# Nanobody design against a Streptomyces winged helix-turn-helix regulator

Target, a winged helix-turn-helix transcriptional regulator from Streptomyces (possibly one domain of it): MAVLVLGELGRNGTSRFGQLRQALAGVSEKMLTQTLRTLERDGLVSRTVYPEVPPHVEYELTALARRYGNR

Starting nanobody (both chains numbered sequentially): QVQLVESGGGSVQAGGSLRLSCVASGDISDDYAFGWFRQAPGKEREGVAALIKSNGNTYYADSVKGRFTVSLDNAKNTVYLQMNSLKPEDTALYYCAAWHLDYASPNLDSGDYYWGQGTQVTVSA

Predicted complex (target, then binder):
């Protein structure tokens, strides 16, 4: 799961949750949420909440994750 | 399912205050946000304030910053909007909403949002 999420972010850049779920057919919302939380905690994904109403949430690779992807 | 019931609307003179309440019931996880939206006649629904259940962070439209405060009583799943220094421009039908912070589309008509029935706020000059 984590590799698929990182790959998708590498291909498409900054993405919303719905874009990731759409690209990763067959992935449940719960599975994707847990994976994104793990990747954020591990420093591989950055989650940004923009201060508007409703708040706008985006995910992108960190510099660390891009270095792993180059290997 | 989530159900939302608003109360506290009414009529007030400019400069006055009102407090809206929204009782949420159903299956609500800490991943949810609560918010207040408003719609004046002939206008699109716009966001007013939001609060993230898990951490209590709040967000406001620029037009209400410093005048409105959103808050949550977690024990009662009740969301409040304290509206101070009210202006005629604040006149609208006010809706409480709940949505999953991460899942929800920015399109308010997407089906990702639970909505209350609305409570009218009228501010006279």

All structures and binding outcomes here were predicted by computation, and none was measured.

Variant 1. D102P+Y113R ranked far lower than the starting design, which remained the baseline. In the binder's CDR3, Asp102 had formed a salt bridge with target Arg47 and a hydrogen bond to target Tyr59, while Tyr113 lay against target Pro54. The variant could not be placed reliably on the target. Proline can make neither polar contact and constrains the backbone, but either mutation could have been responsible.

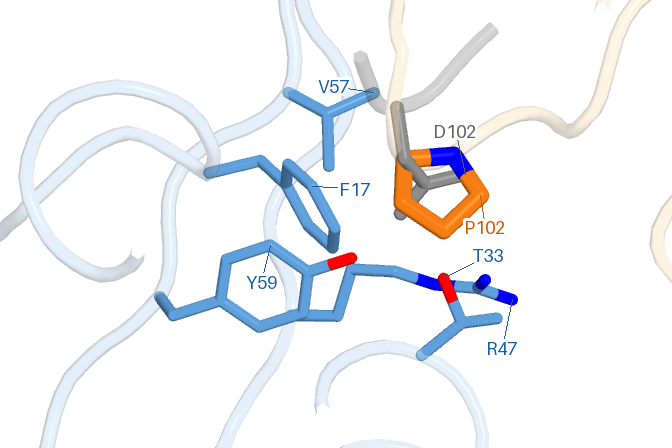
D102P near target Phe17, Arg47 and Tyr59, with the old side chain in gray, the new one in orange and target residues in blue. Dashes in these pictures mark polar contacts in a single prediction; the text counts only contacts that most of the models share.

Variant 2. D102Q+L108P, both in CDR3, ranked lower than the baseline. Gln102 kept the hydrogen bond to target Tyr59 and touched target Phe17, but a neutral amide could not preserve the salt bridge to Arg47. Pro108 lost the contact leucine had made with target Pro54. Both the missing charge and the reduced nonpolar contact may have mattered.

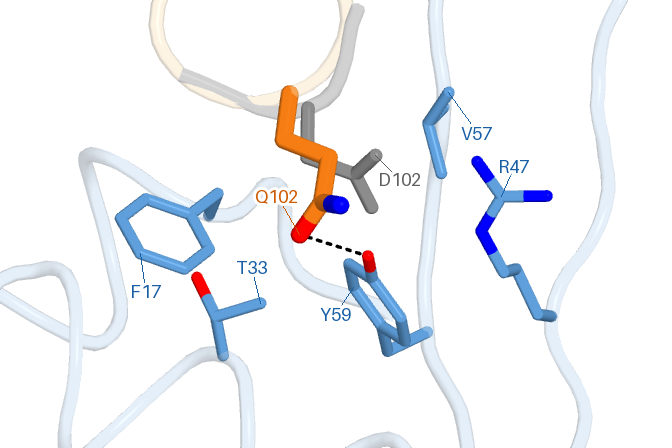
D102Q with target Phe17, Arg47 and Tyr59.

Variant 3. Y59M+S105G ranked higher and became the baseline. In CDR2, Met59 rested against target Pro51 and Pro55, as the binder's tyrosine had. In CDR3, Gly105 grazed target Arg16, where serine had made no lasting contact. Binder Trp99 gained contact with target Pro55, while binder Ala50 and Pro106 lost theirs with Pro55 and Arg16, respectively. These small shifts did not clearly explain the gain.

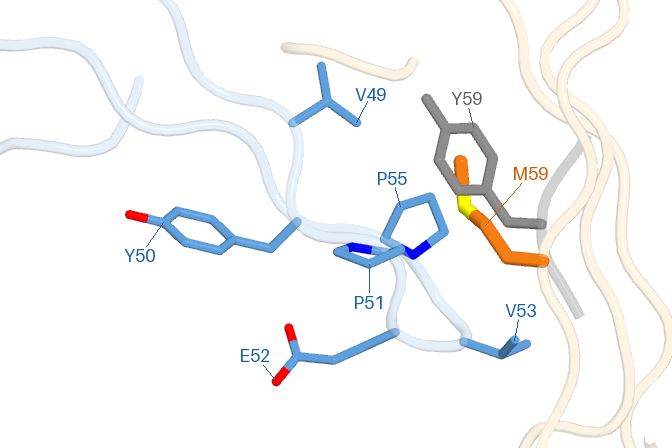
Y59M beside the target loop containing Pro51, Val53 and Pro55.

Variant 4. L101F+D102L fell far lower in the ranking. In CDR3, Phe101 still met target Val57 but exchanged Pro55 for Val49. Leu102 leaned against target Arg47 without the salt bridge or the hydrogen bond to target Tyr59, and binder Ala104 lost a backbone hydrogen bond to target Arg16. A hydrocarbon chain probably suited these polar partners poorly, although the larger ring at 101 may also have contributed.

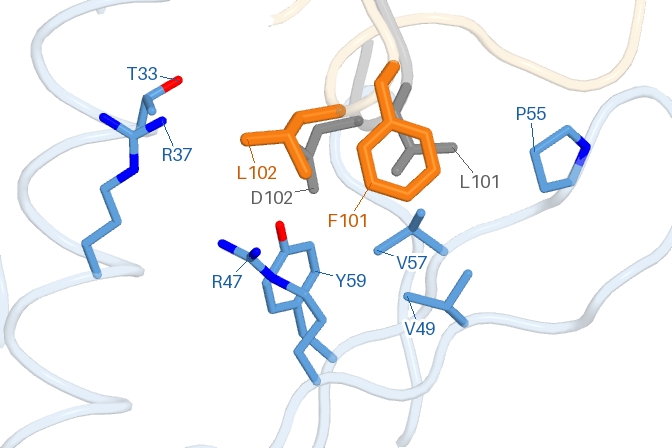
L101F+D102L with target Arg47, Val49, Val57 and Tyr59.

Variant 5. A33V+L101I+Y103W ranked higher, and all three mutations were carried forward. Val33 in CDR1 reached target Pro55, which alanine had not done. Ile101 kept target Val57 but gave up Pro55. In CDR3, Trp103 retained tyrosine's contacts with target Phe17 and Glu29 and its hydrogen bond to Thr33, and extended to Lys30. The broader ring plausibly covered more of this helical surface, but the gain could not be assigned to one mutation.

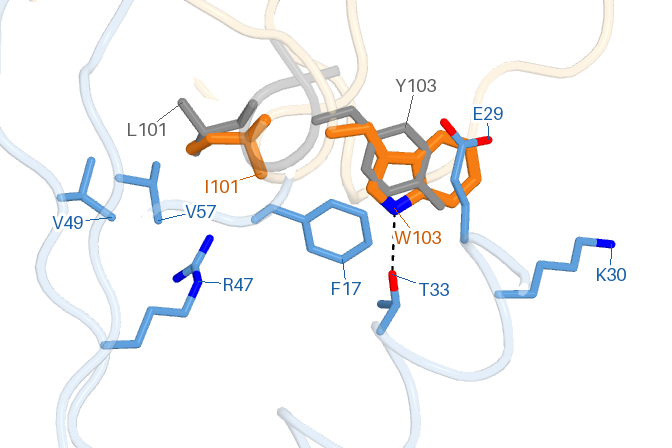
L101I+Y103W with target Val57, Phe17, Glu29, Lys30 and Thr33.

Variant 6. I52L+D102E+A104P ranked far lower than the new baseline. Glu102 preserved both polar contacts, with target Arg47 and Tyr59. Leu52 in CDR2 and Pro104 in CDR3 lost faint contacts with target Val49 and Arg16, respectively. Binder Val33 and Met59 came away from target Pro55 and Val53, and binder Asp112 sat close to the like-charged target Glu29. The longer acid or the proline may have displaced CDR3.

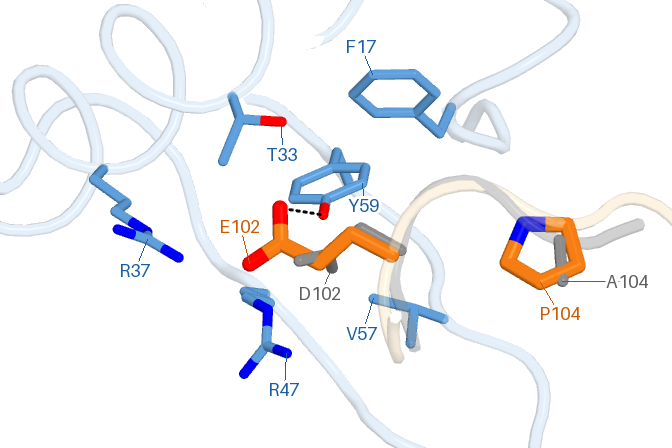
D102E+A104P with target Phe17, Arg47 and Tyr59.

Variant 7. With W99Y+I101Y+D102E, all in CDR3, the design again ranked far lower. Tyr99 met target Pro54 and Pro55 as tryptophan had. Tyr101 kept target Val57 and added a hydrogen bond to Arg47, while Glu102 retained aspartate's polar contacts. Only binder Met59's contact with target Val53 disappeared, so the contacts did not account for so large a drop.

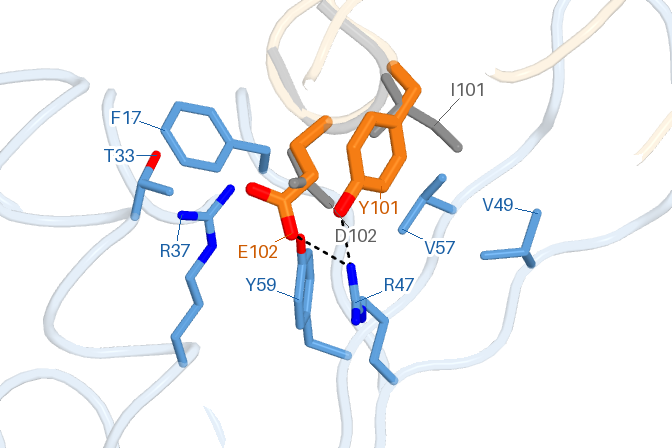
I101Y+D102E with target Arg47, Val57 and Tyr59.

Variant 8. W99G+I101K ranked far lower, and the model gave no dependable binding position. Glycine removed the ring that had covered target Pro54 and Pro55. Lysine put a positive charge where isoleucine had met target Val57, near the likewise positive Arg47. Either change could plausibly have disrupted this largely nonpolar patch.

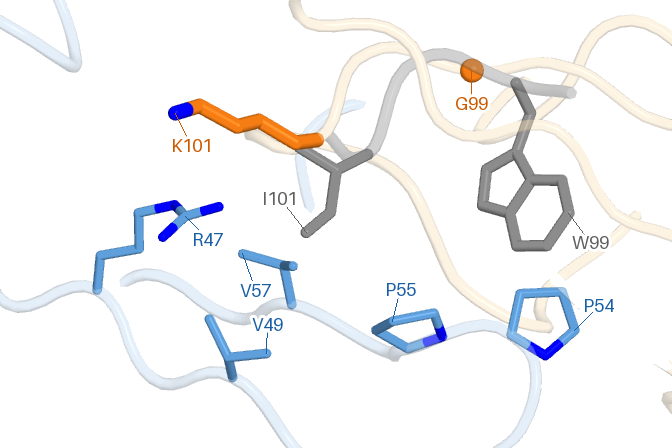
W99G+I101K with target Arg47, Pro54, Pro55 and Val57.

Variant 9. W103N alone sent the design far lower. Asn103 made a hydrogen bond to target Glu29 but lost tryptophan's contacts with Phe17 and Lys30 and its hydrogen bond to Thr33. Binder Val33 and Met59 also lost contacts with the target's proline-rich loop, although binder Ala104 gained one. A small polar side chain apparently could not replace the broad surface of the ring.

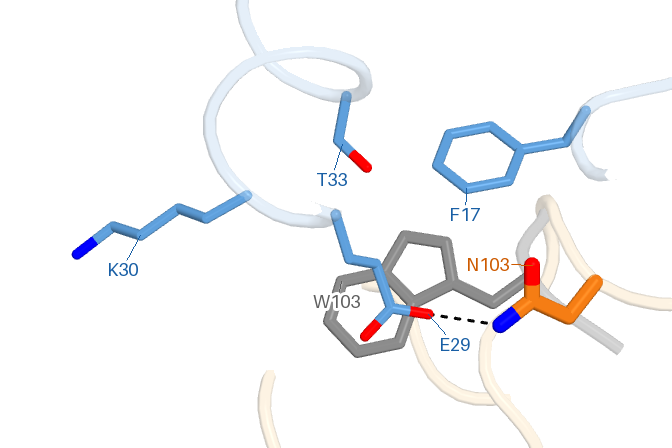
W103N with target Phe17, Glu29, Lys30 and Thr33.

Variant 10. I101V+G105F ranked lower than the baseline. Val101, a carbon shorter than isoleucine, only brushed target Arg47 and Val57. Phe105 lay against target Gly18, where the binder's glycine had just grazed Arg16. A looser fit at 101 may have outweighed that new contact, or replacing the flexible glycine may itself have been costly.

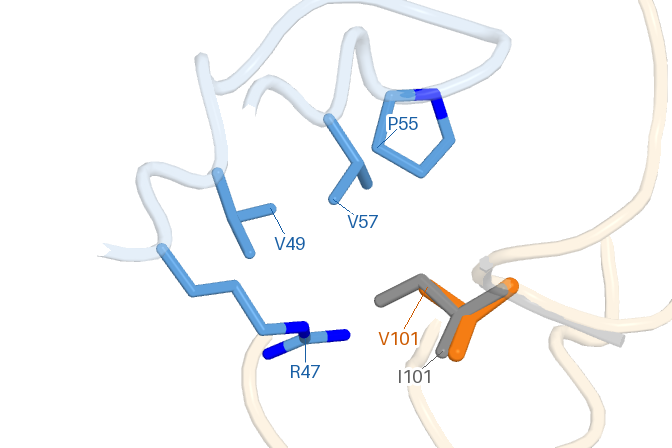
I101V with target Arg47, Val49 and Val57.

Variant 11. I101A+D102S+P106Q came out far lower. Ala101 scarcely reached target Val57, and Ser102 made neither the salt bridge to target Arg47 nor the hydrogen bond to target Tyr59. Gln106 exchanged proline's contact with target Arg16 for a hydrogen bond to the backbone of Pro54. Binder Trp103 also lost its hydrogen bond to target Thr33. Shortening neighboring side chains probably loosened the center of CDR3.

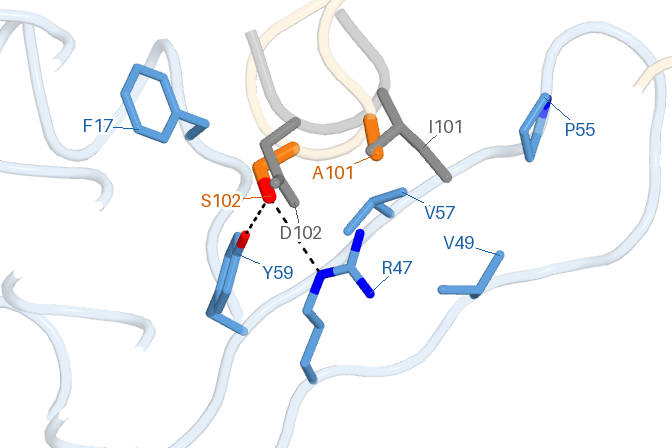
I101A+D102S with target Phe17, Arg47, Val57 and Tyr59.

Variant 12. V33G+P106V ranked lower. Gly33 had no side chain to reach target Pro55, and Val106 only skimmed target Arg16, against which proline had rested. Binder Met59 and Ile101 lost their contacts with target Val53 and Val57. Since the losses extended beyond the mutated sites, the binder's loops may have shifted.

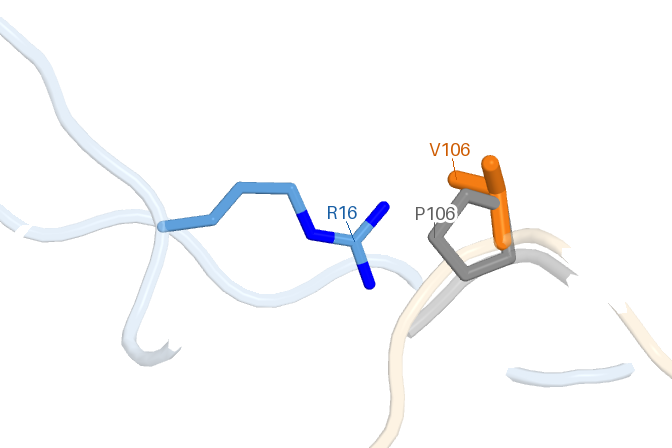
P106V beside target Arg16.

Variant 13. The single mutation I101D ranked far lower. Isoleucine had sat against target Val57, and with aspartate the complex could no longer be modelled with confidence. Although target Arg47 was nearby, a short charged group was probably a poor match for the nonpolar valine surface.

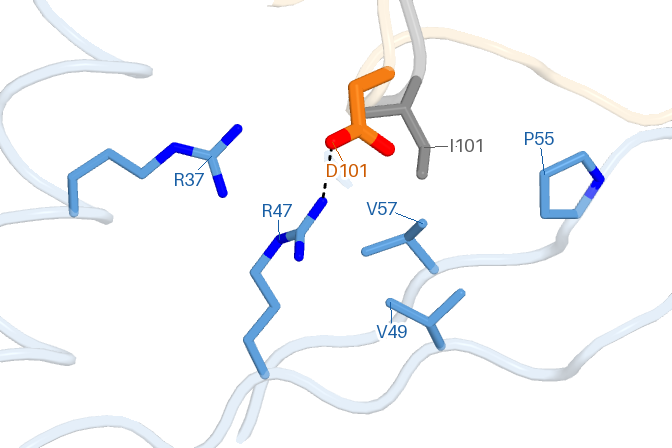
I101D with target Arg47, Val49, Pro55 and Val57.

Variant 14. D31F+W103F also ranked far lower. In CDR1, Phe31 touched target Thr33 and Arg37 but forfeited aspartate's salt bridge to Arg37, which paired with binder Asp102 instead. Phe103 kept target Phe17 and Glu29 but lost Lys30 and, having no donor on its ring, the hydrogen bond to Thr33. Each mutation removed a polar contact, and their effects could not be separated.

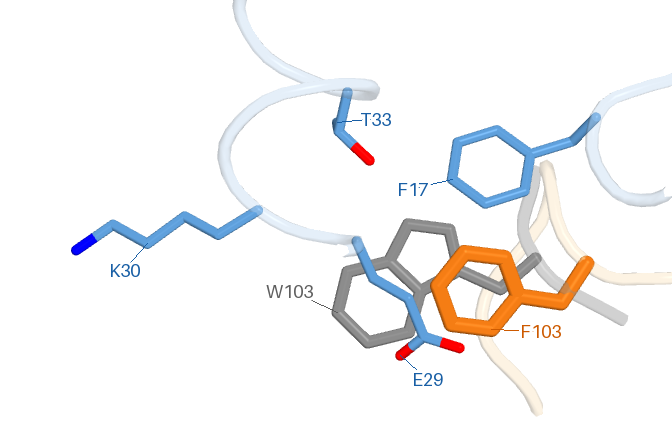
W103F with target Phe17, Glu29, Lys30 and Thr33.

Variant 15. D112K ranked higher and became the baseline. Asp112 in CDR3 had made no lasting target contact, whereas lysine formed a salt bridge with target Glu29. Binder His100 and Asp102 gained contacts with target Thr33, and contact with target Val53 passed from binder Met59 to framework Phe37. Asp102 lost its salt bridge to target Arg47, so that pairing was evidently dispensable here. The newly complementary charge at 112 was the likeliest source of the gain.

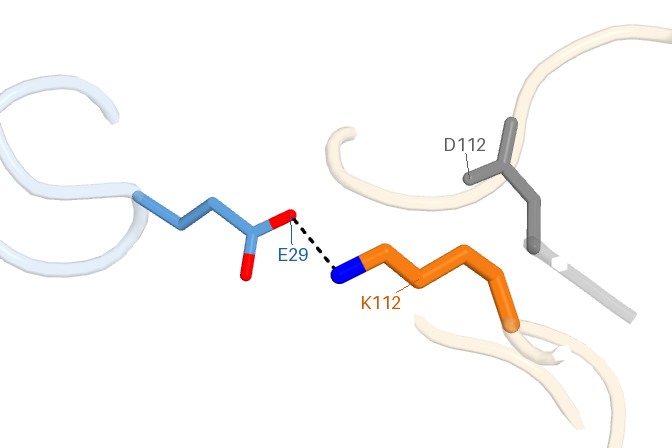
D112K beside target Glu29.

Variant 16. W103I ranked lower than that baseline. Ile103 touched target Phe17, Glu29 and Thr33, but lost Lys30 and tryptophan's hydrogen bonds to Thr33 and the Glu29 backbone. Binder Asp102 also lost its hydrogen bond to target Thr33. Nonpolar bulk seemed to replace only part of what tryptophan supplied.

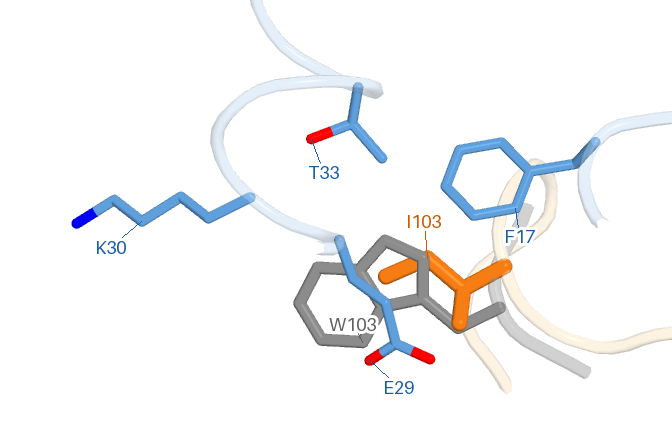
W103I with target Phe17, Glu29, Lys30 and Thr33.

The best design was variant 15, carrying A33V+Y59M+L101I+Y103W+S105G+D112K. It ranked far higher than the start, and its interface was predicted with confidence.

Final sequence: QVQLVESGGGSVQAGGSLRLSCVASGDISDDYVFGWFRQAPGKEREGVAALIKSNGNTMYADSVKGRFTVSLDNAKNTVYLQMNSLKPEDTALYYCAAWHIDWAGPNLDSGKYYWGQGTQVTVSA

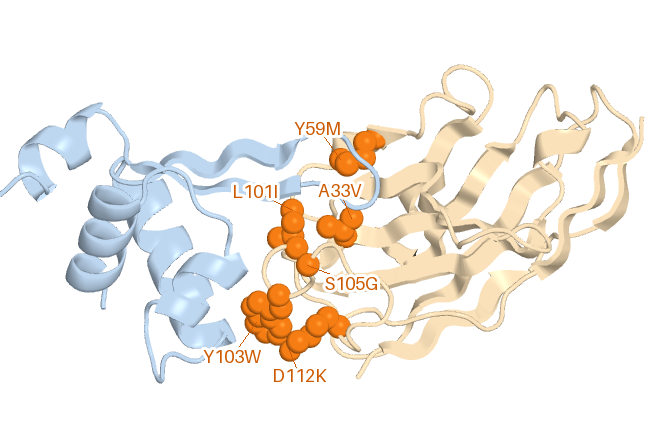
The final complex, with the target in pale blue, the binder in pale orange and side chains that differ from the start as orange spheres.

On the target's helical surface, the predictions favored a large aromatic side chain able to donate a hydrogen bond at binder position 103. Tryptophan spanned target Phe17, Glu29 and Lys30 and bonded to Thr33, and both asparagine and isoleucine ranked lower as single mutations. A positive charge at binder position 112 complemented target Glu29.

Binder Asp31 and Asp102 both paired with target Arg37 in the final model, and Asp102 also hydrogen-bonded to target Thr33 and Tyr59. Every variant replacing either aspartate ranked lower, even with glutamate at 102, though all carried other mutations too.

The target's Pro51–Pro55 loop was covered by nonpolar and aromatic side chains: binder Phe37, Ala50, Met59, Trp99, Leu108 and Tyr113. Next to it, target Val57 was best matched by a medium-sized aliphatic residue, isoleucine or leucine, at binder position 101. The predictions argued against charge there, most directly aspartate, and smaller or aromatic replacements appeared only in variants that ranked lower. New prolines in CDR3 and glycine in place of a contacting side chain also looked best avoided, although neither was tested alone.